The target is a stress responsive protein from Bradyrhizobium.

Target sequence: MFLHVVMMQFNRDADAQFHQRVQHYCARIKSECDGVAGYDFQPNLASRSDGLDHAVIGAFADSAAHDRYQVSSAHQEMKAYMASFIERLVVCDSEIQTFS

Starting binder: MSVDERKAYYYEKKLDMYEKDQEKAMKMHEKLKAEHAQAVADGADPDDVEVLGATVMYMHVLHHL

Predicted starting complex, target first:
């Protein structure tokens, strides 16, 4: 399984409407992209967040599913929407074993 | 133009570049990172430095989110 985690810090313009719009993009990605086991936008609950207060967390069947997501219209529109709100981001992409 | 208006202008231009040719946009992003570093080192106008830095970050998001 391919895990795509993006931790972000937002500027002051990011409000409840921004959060709701990002949630709608997450729903579109899960609906329109094949091989998406999960895709969510949540607060970072860690006290050691370094100011990175939110994360996008995507889980994909494999790296090919992640590649298709990267070029999908839903993801491109999400990036275009979010980019002016983001002051800083850190990305972790990794392959993980499923827990069983 | 205010700083915010200048940022919006450059964001629109860089988004258009990114959507049409991501390789060209990547090269532009590297060029702007170098220009921002030079402007900081030269003590350039603070508003110019802010707009350039914000444009660099905007493009960083487009490439890495």
């Amino acid at each position: 399984m391919f895990l795509h985690v993006v931790m972000m810090q937002f500027n002051r313009d990011a409000d409840a409407q921004f959060h709701q719009r990002v949630q709608h993009y997450c729903a579109r990605i899960k609906s329109e992209c094949d091989g998406v086991a999960g895709y969510d936008f949540q607060p970072n609950l860690a006290s050691r967040s370094d100011g990175l207060d939110h994360a996008v967390i995507g889980a994909f069947a494999d790296s090919a599913a992640h590649d298709r997501y990267q070029v999908s219209s839903a993801h491109q529109e999400m990036k275009a929407y979010m980019a002016s709100f983001i002051e800083r981001l850190v990305v972790c992409d990794s392959e993980i074993q499923t827990f069983s | 133009m205010s700083v915010d208006e200048r940022k919006a202008y450059y964001y629109e231009k860089k988004l258009d570049m990114y959507e049409k040719d991501q390789e060209k946009a990547m090269k532009m992003h590297e060029k702007l990172k170098a220009e921002h570093a030079q402007a900081v080192a030269d003590g350039a106008d603070p508003d110019d430095v802010e707009v350039l830095g914000a444009t660099v970050m905007y493009m960083h998001v487009l490439h890495h989110l």

All structures and binding effects here are predicted by computation, and none is measured in a laboratory.

## Position 22

After Q22M, which replaces a binder glutamine that only grazes target Gln76, how well does this binder bind? Probably about as well as before. Met22 finds no lasting contact, although binder Tyr18 gains a hydrogen bond to Gln76. The starting design remains the running best.

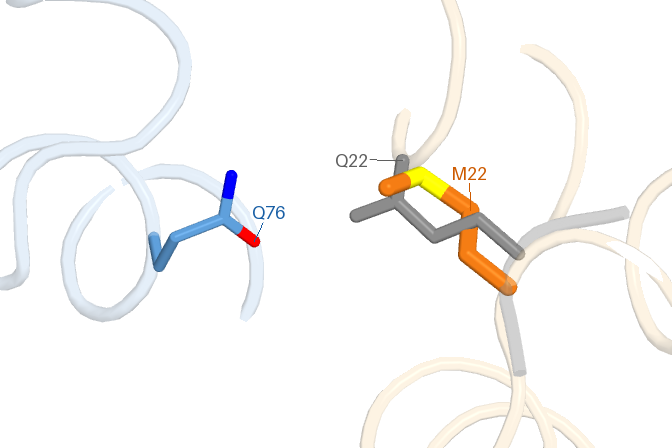
Q22M near Gln76, with the old side chain gray, the new one orange and target residues blue. Dashes in these pictures mark polar contacts in a single prediction; the text goes by what most predictions agree on, which may be fewer bonds.

## Positions 11, 57 and 58

Binder Tyr11 rests on target Ser84, Met57 on Glu87 and Arg88, and Tyr58 on Ala83 and Ser84. What is the expected affinity change for Y11F/M57F/Y58F? A decrease. No reliable bound arrangement emerges, and the loss cannot be assigned to one mutation.

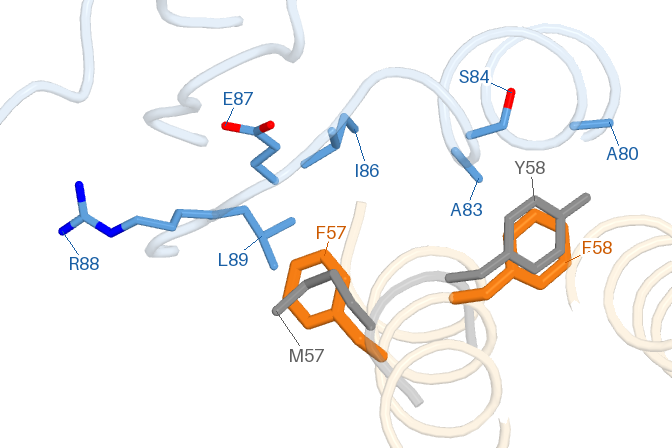
M57F and Y58F beside target Ala83, Ser84, Glu87 and Arg88.

## Valine at 58

What happens to binding when Y58V alone replaces the ring lying on target Ala83 and Ser84? It likely falls sharply, and the binder's placement becomes uncertain. Valine may be too short to cover these small helix residues.

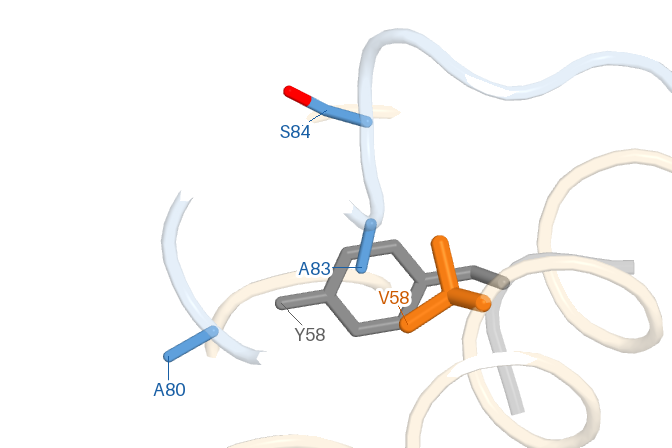
Y58V with target Ala80, Ala83 and Ser84.

## Arginine at 58

Would Y58R, changing that same tyrosine, outcompete the running best? No, plausibly it would lose. The complex cannot be modelled with confidence. Arginine has length, but a flexible, charged chain probably suits this patch less than a flat ring.

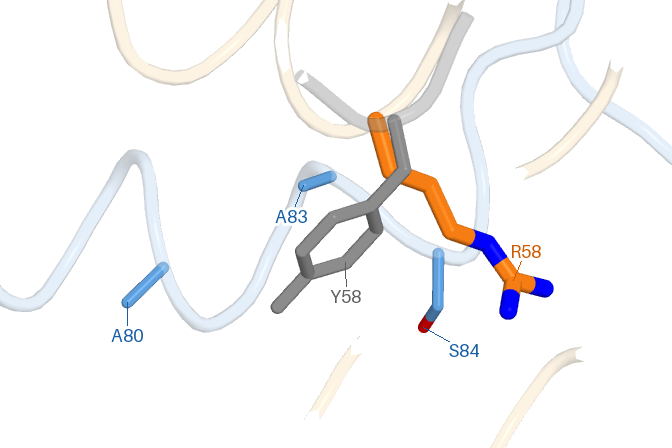
Y58R with target Ala80, Ala83 and Ser84.

## Positions 15, 61 and 65

Binder Leu15 touches target Ala80, and Val61 meets Ala83, Ile86 and Leu89. Leu65 contacts Val6, Lys79 and Met82, with backbone hydrogen bonds to His4 and His75. After L15Q/V61I/L65I, how well does the binder bind? Probably far less well, with no dependable fit. Added polarity or altered branching could disturb these largely nonpolar contacts, but the effects cannot be separated.

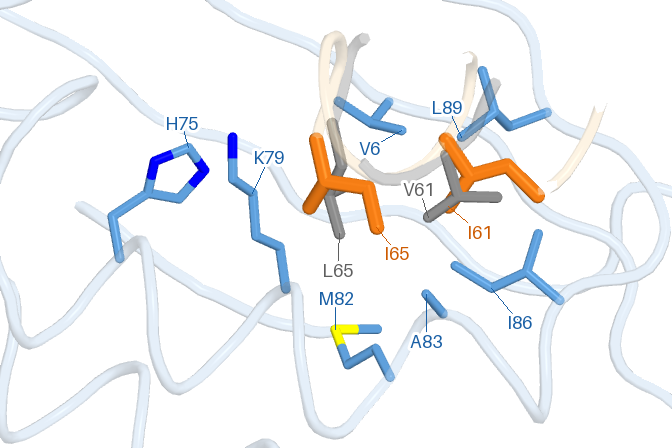
L65I and V61I among target Val6, Met82, Ile86 and Leu89.

## Phenylalanine at 58

What is the expected affinity change for Y58F, which removes the hydroxyl from the ring against target Ala83 and Ser84? An increase, making this the running best. Phe58 keeps both contacts, suggesting that the ring does the work and the hydroxyl is costly to bury. The earlier loss with Y11F/M57F/Y58F therefore probably involves the other mutations.

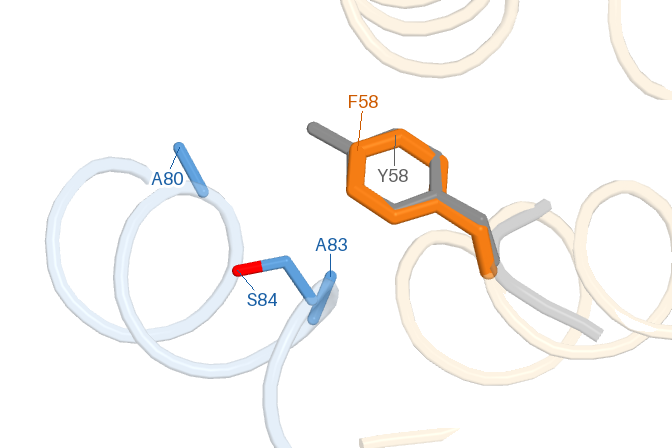
Y58F with target Ala80, Ala83 and Ser84.

## Position 36

What happens to binding with H36Y, at a position in the binder's second helix with no stable target contact? It likely goes down. Tyr36 makes none either, so the contacts do not explain the decline.

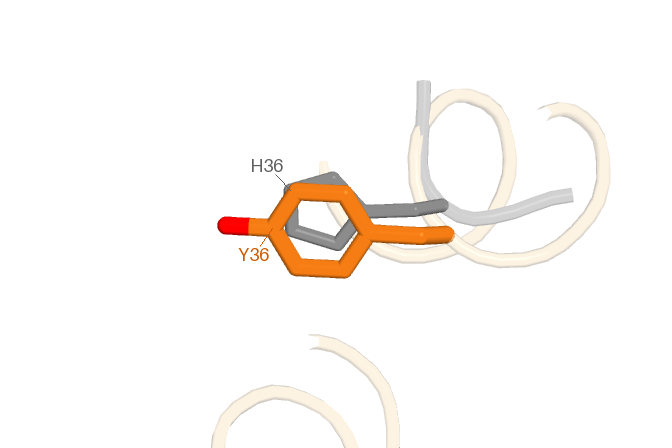
H36Y, with no target residue close enough to draw.

## Position 62

Binder Leu62 lies against target Lys79 and forms a backbone hydrogen bond with it. Would L62R outcompete the running best? No, plausibly it would lose badly. No convincing complex forms in the model, perhaps because a positive charge beside the lysine replaces nonpolar contact with its stem.

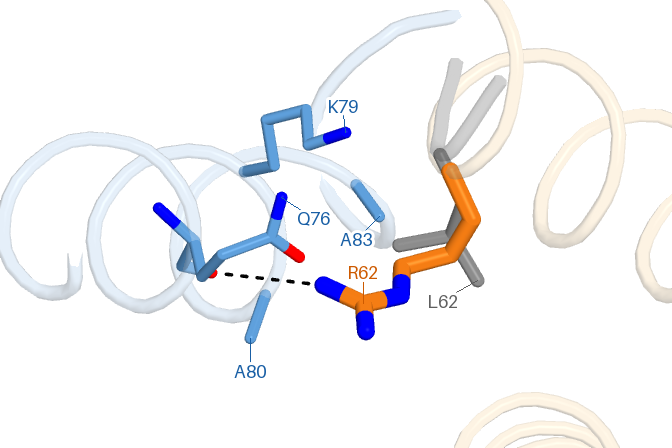
L62R near target Gln76, Lys79, Ala80 and Ala83.

## Positions 31, 34 and 57

Binder Lys31 and Ala34 make no regular target contact, while Met57 meets Glu87 and Arg88. After K31I/A34E/M57F, how well does the binder bind? Probably much less well, and its position is unresolved. M57F appears in an earlier losing combination too, which casts suspicion on it without isolating it.

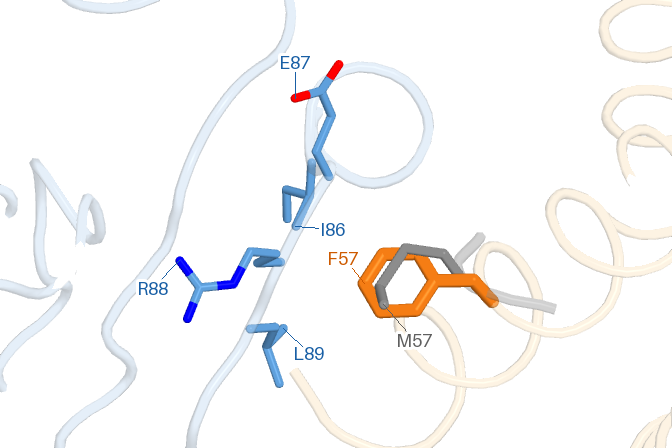
M57F beside target Ile86, Glu87, Arg88 and Leu89.

## Phenylalanine at 65

What is the expected affinity change for L65F, replacing the binder's terminal leucine against target Val6, Lys79 and Met82? A large increase, and the mutation is carried forward.

Phe65 keeps those neighbors and also presses against Met8, Val56, His75, Ile86 and Leu89. Its backbone hydrogen bonds now go to His4 and Gln70, and binder Tyr18 settles against Lys79. The ring seems to fill a hydrophobic pocket between the target's strands and helix that leucine only partly occupies.

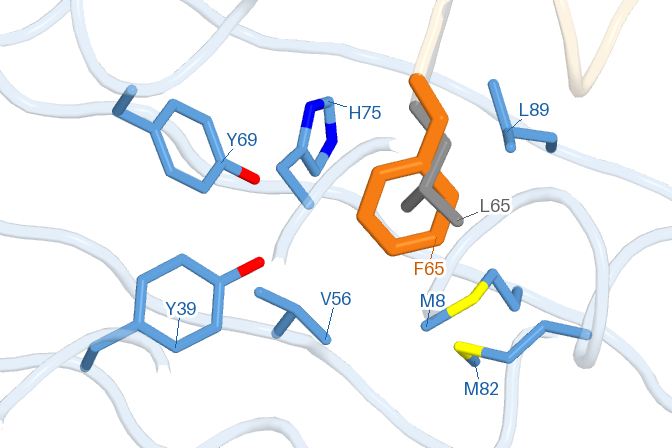
L65F among target Met8, Val56, His75, Met82 and Leu89.

## Tyrosine at 65

What happens to binding when F65Y adds a hydroxyl to the ring in this pocket? It likely drops steeply. Most contacts survive, but those with target Val56 and His4 disappear. The hydroxyl gains no hydrogen bond and probably crowds a nonpolar space.

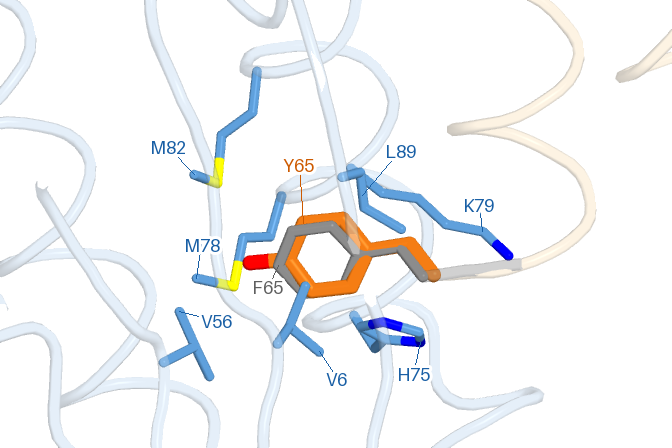
F65Y among target Val6, Val56, His75, Met82 and Leu89.

## Histidine at 57

Would M57H, replacing the methionine along target Glu87 and Arg88, outcompete the running best? No, plausibly it would trail far behind. His57 hydrogen bonds to the backbone of Ile86 and Glu87, but binder Phe65 loses touch with Val56 and Leu89. The new bonds may come at the price of a poorly seated ring.

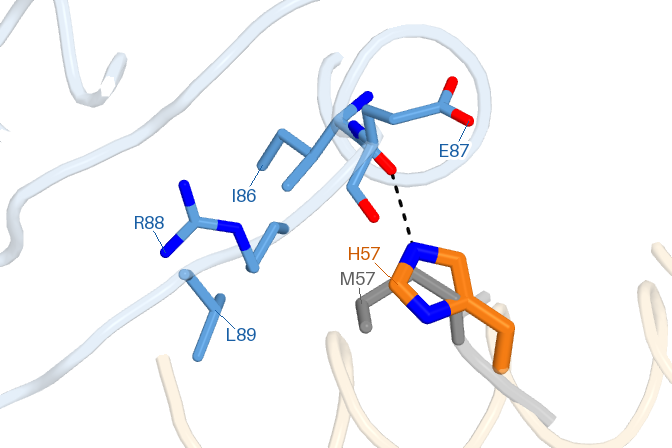
M57H beside target Ile86, Glu87, Arg88 and Leu89.

## Position 61

After V61Y, which changes the valine nestled among target Ala83, Ile86 and Leu89, how well does the binder bind? Probably far worse. The model finds no trustworthy docking, and tyrosine may simply be too bulky here.

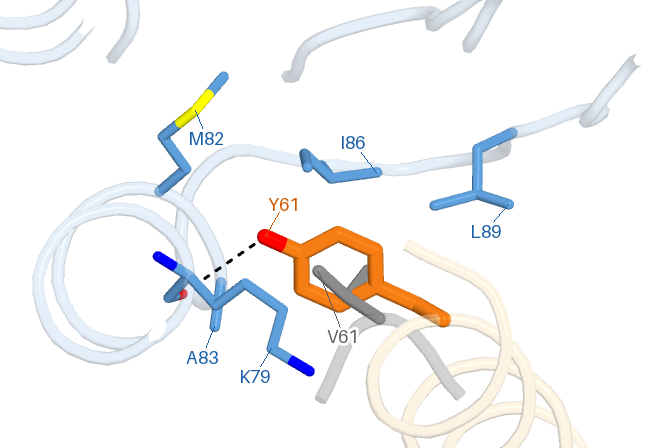
V61Y among target Met82, Ala83, Ile86 and Leu89.

## Positions 12, 19 and 63

Binder Glu12, Glu19 and His63 all lack lasting target contacts. What is the expected affinity change for E12Q/E19F/H63F? An increase, so all three join the running best.

Phe19 lies against target Gln76 and Ala80, and binder Tyr18 shifts its packing from Lys79 to Gln76. Gln12 and Phe63 stay out of contact. Broader coverage of the target helix could explain the gain, though no variant tests E19F alone.

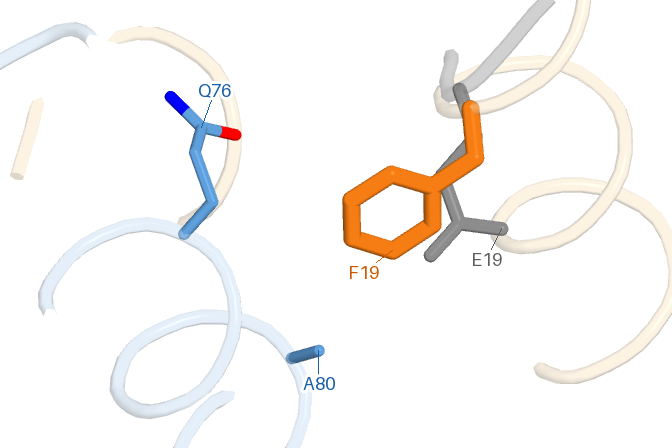
E19F with target Gln76 and Ala80.

## Methionine at 65

What happens to binding when F65M replaces the ring spanning the target pocket from Val6 to Leu89? It likely goes down. Met65 retains the backbone hydrogen bonds and reaches Met78, while binder Met57 picks up Leu89. However, position 65 loses Met8, Val56, His75, Ile86 and Leu89, suggesting that a slender chain underfills the pocket.

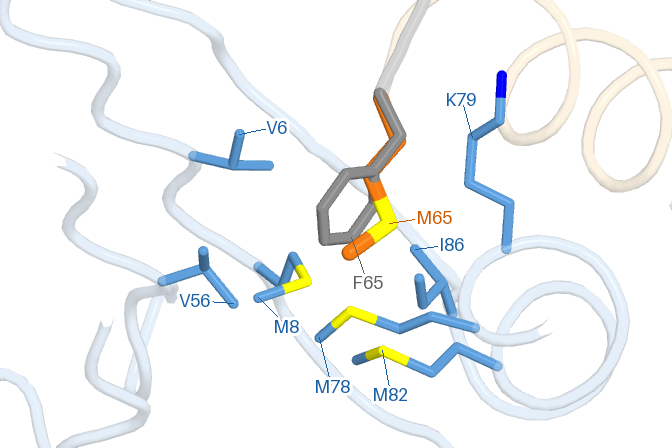
F65M among target Val6, Met8, Val56, Met78 and Met82.

## Positions 19, 57 and 62

Binder Phe19 covers target Gln76 and Ala80, Met57 now touches Glu87, and Leu62 meets Lys79. Would F19S/M57N/L62D outcompete the running best? No, plausibly it would lose by a wide margin. No credible binding mode appears. All three mutations remove nonpolar surface, which any attraction between Asp62 and Lys79 apparently cannot offset.

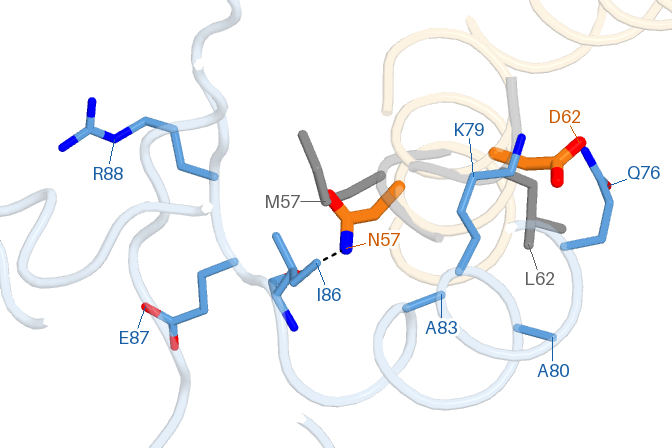
M57N and L62D near target Lys79, Ala83, Glu87 and Arg88.

## Histidine at 65

After F65H swaps the phenyl ring in the target pocket for a smaller, polar one, how well does the binder bind? Probably much less well. His65 hydrogen bonds to target His75 but loses Met8, Val56, Met82, Ile86 and the backbone bond to Gln70. The polar gain seems a poor trade for hydrophobic burial.

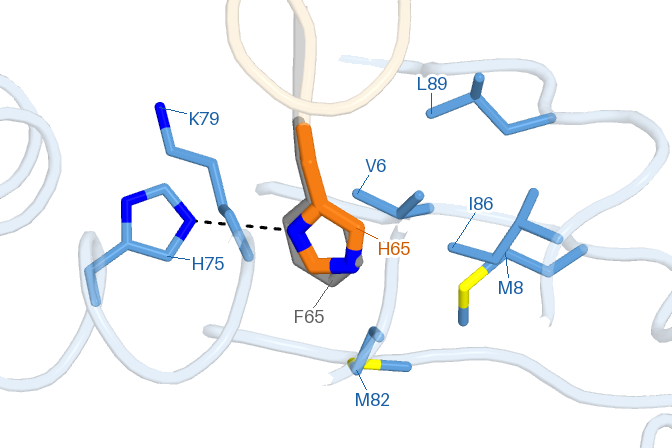
F65H among target Val6, Met8, His75, Met82 and Leu89.

## What does this target want from a binder?

The best design carries E12Q/E19F/Y58F/H63F/L65F. It is predicted to bind far better than the start, with a confidently modelled interface.

Final binder: MSVDERKAYYYQKKLDMYFKDQEKAMKMHEKLKAEHAQAVADGADPDDVEVLGATVMFMHVLFHF

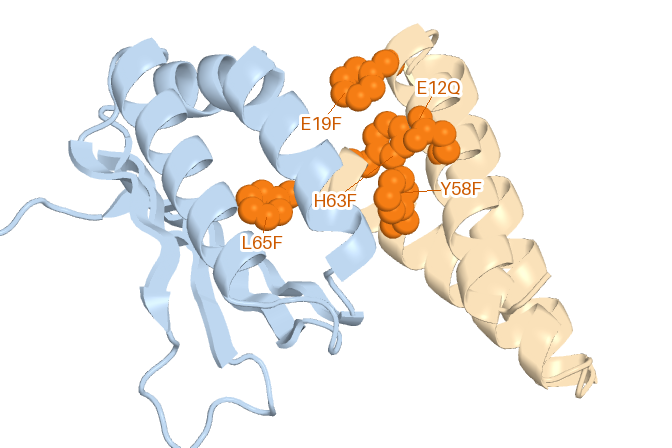
The final complex, with the target pale blue, the binder pale orange and changed side chains as orange spheres.

Above all, the predictions favor phenylalanine at binder position 65, filling the pocket lined by target Val6, Met8, Val56, Met82, Ile86 and Leu89. Leucine and methionine do less well there, and the polar rings of tyrosine and histidine fare poorly.

On the binder's third helix, they favor phenylalanine at 58 over target Ala83 and Ser84, compact valine at 61, leucine at 62 beside Lys79, and methionine at 57 beside Glu87. On the first helix, the best design uses Tyr11, Leu15, Tyr18 and Phe19 to cover the target helix from Gln76 to Ser84, though none is tested alone.

The predictions argue against a short or charged side chain at 58, a large ring at 61, a positive charge at 62, and trading nonpolar packing for hydrogen bonds at 57 or 65.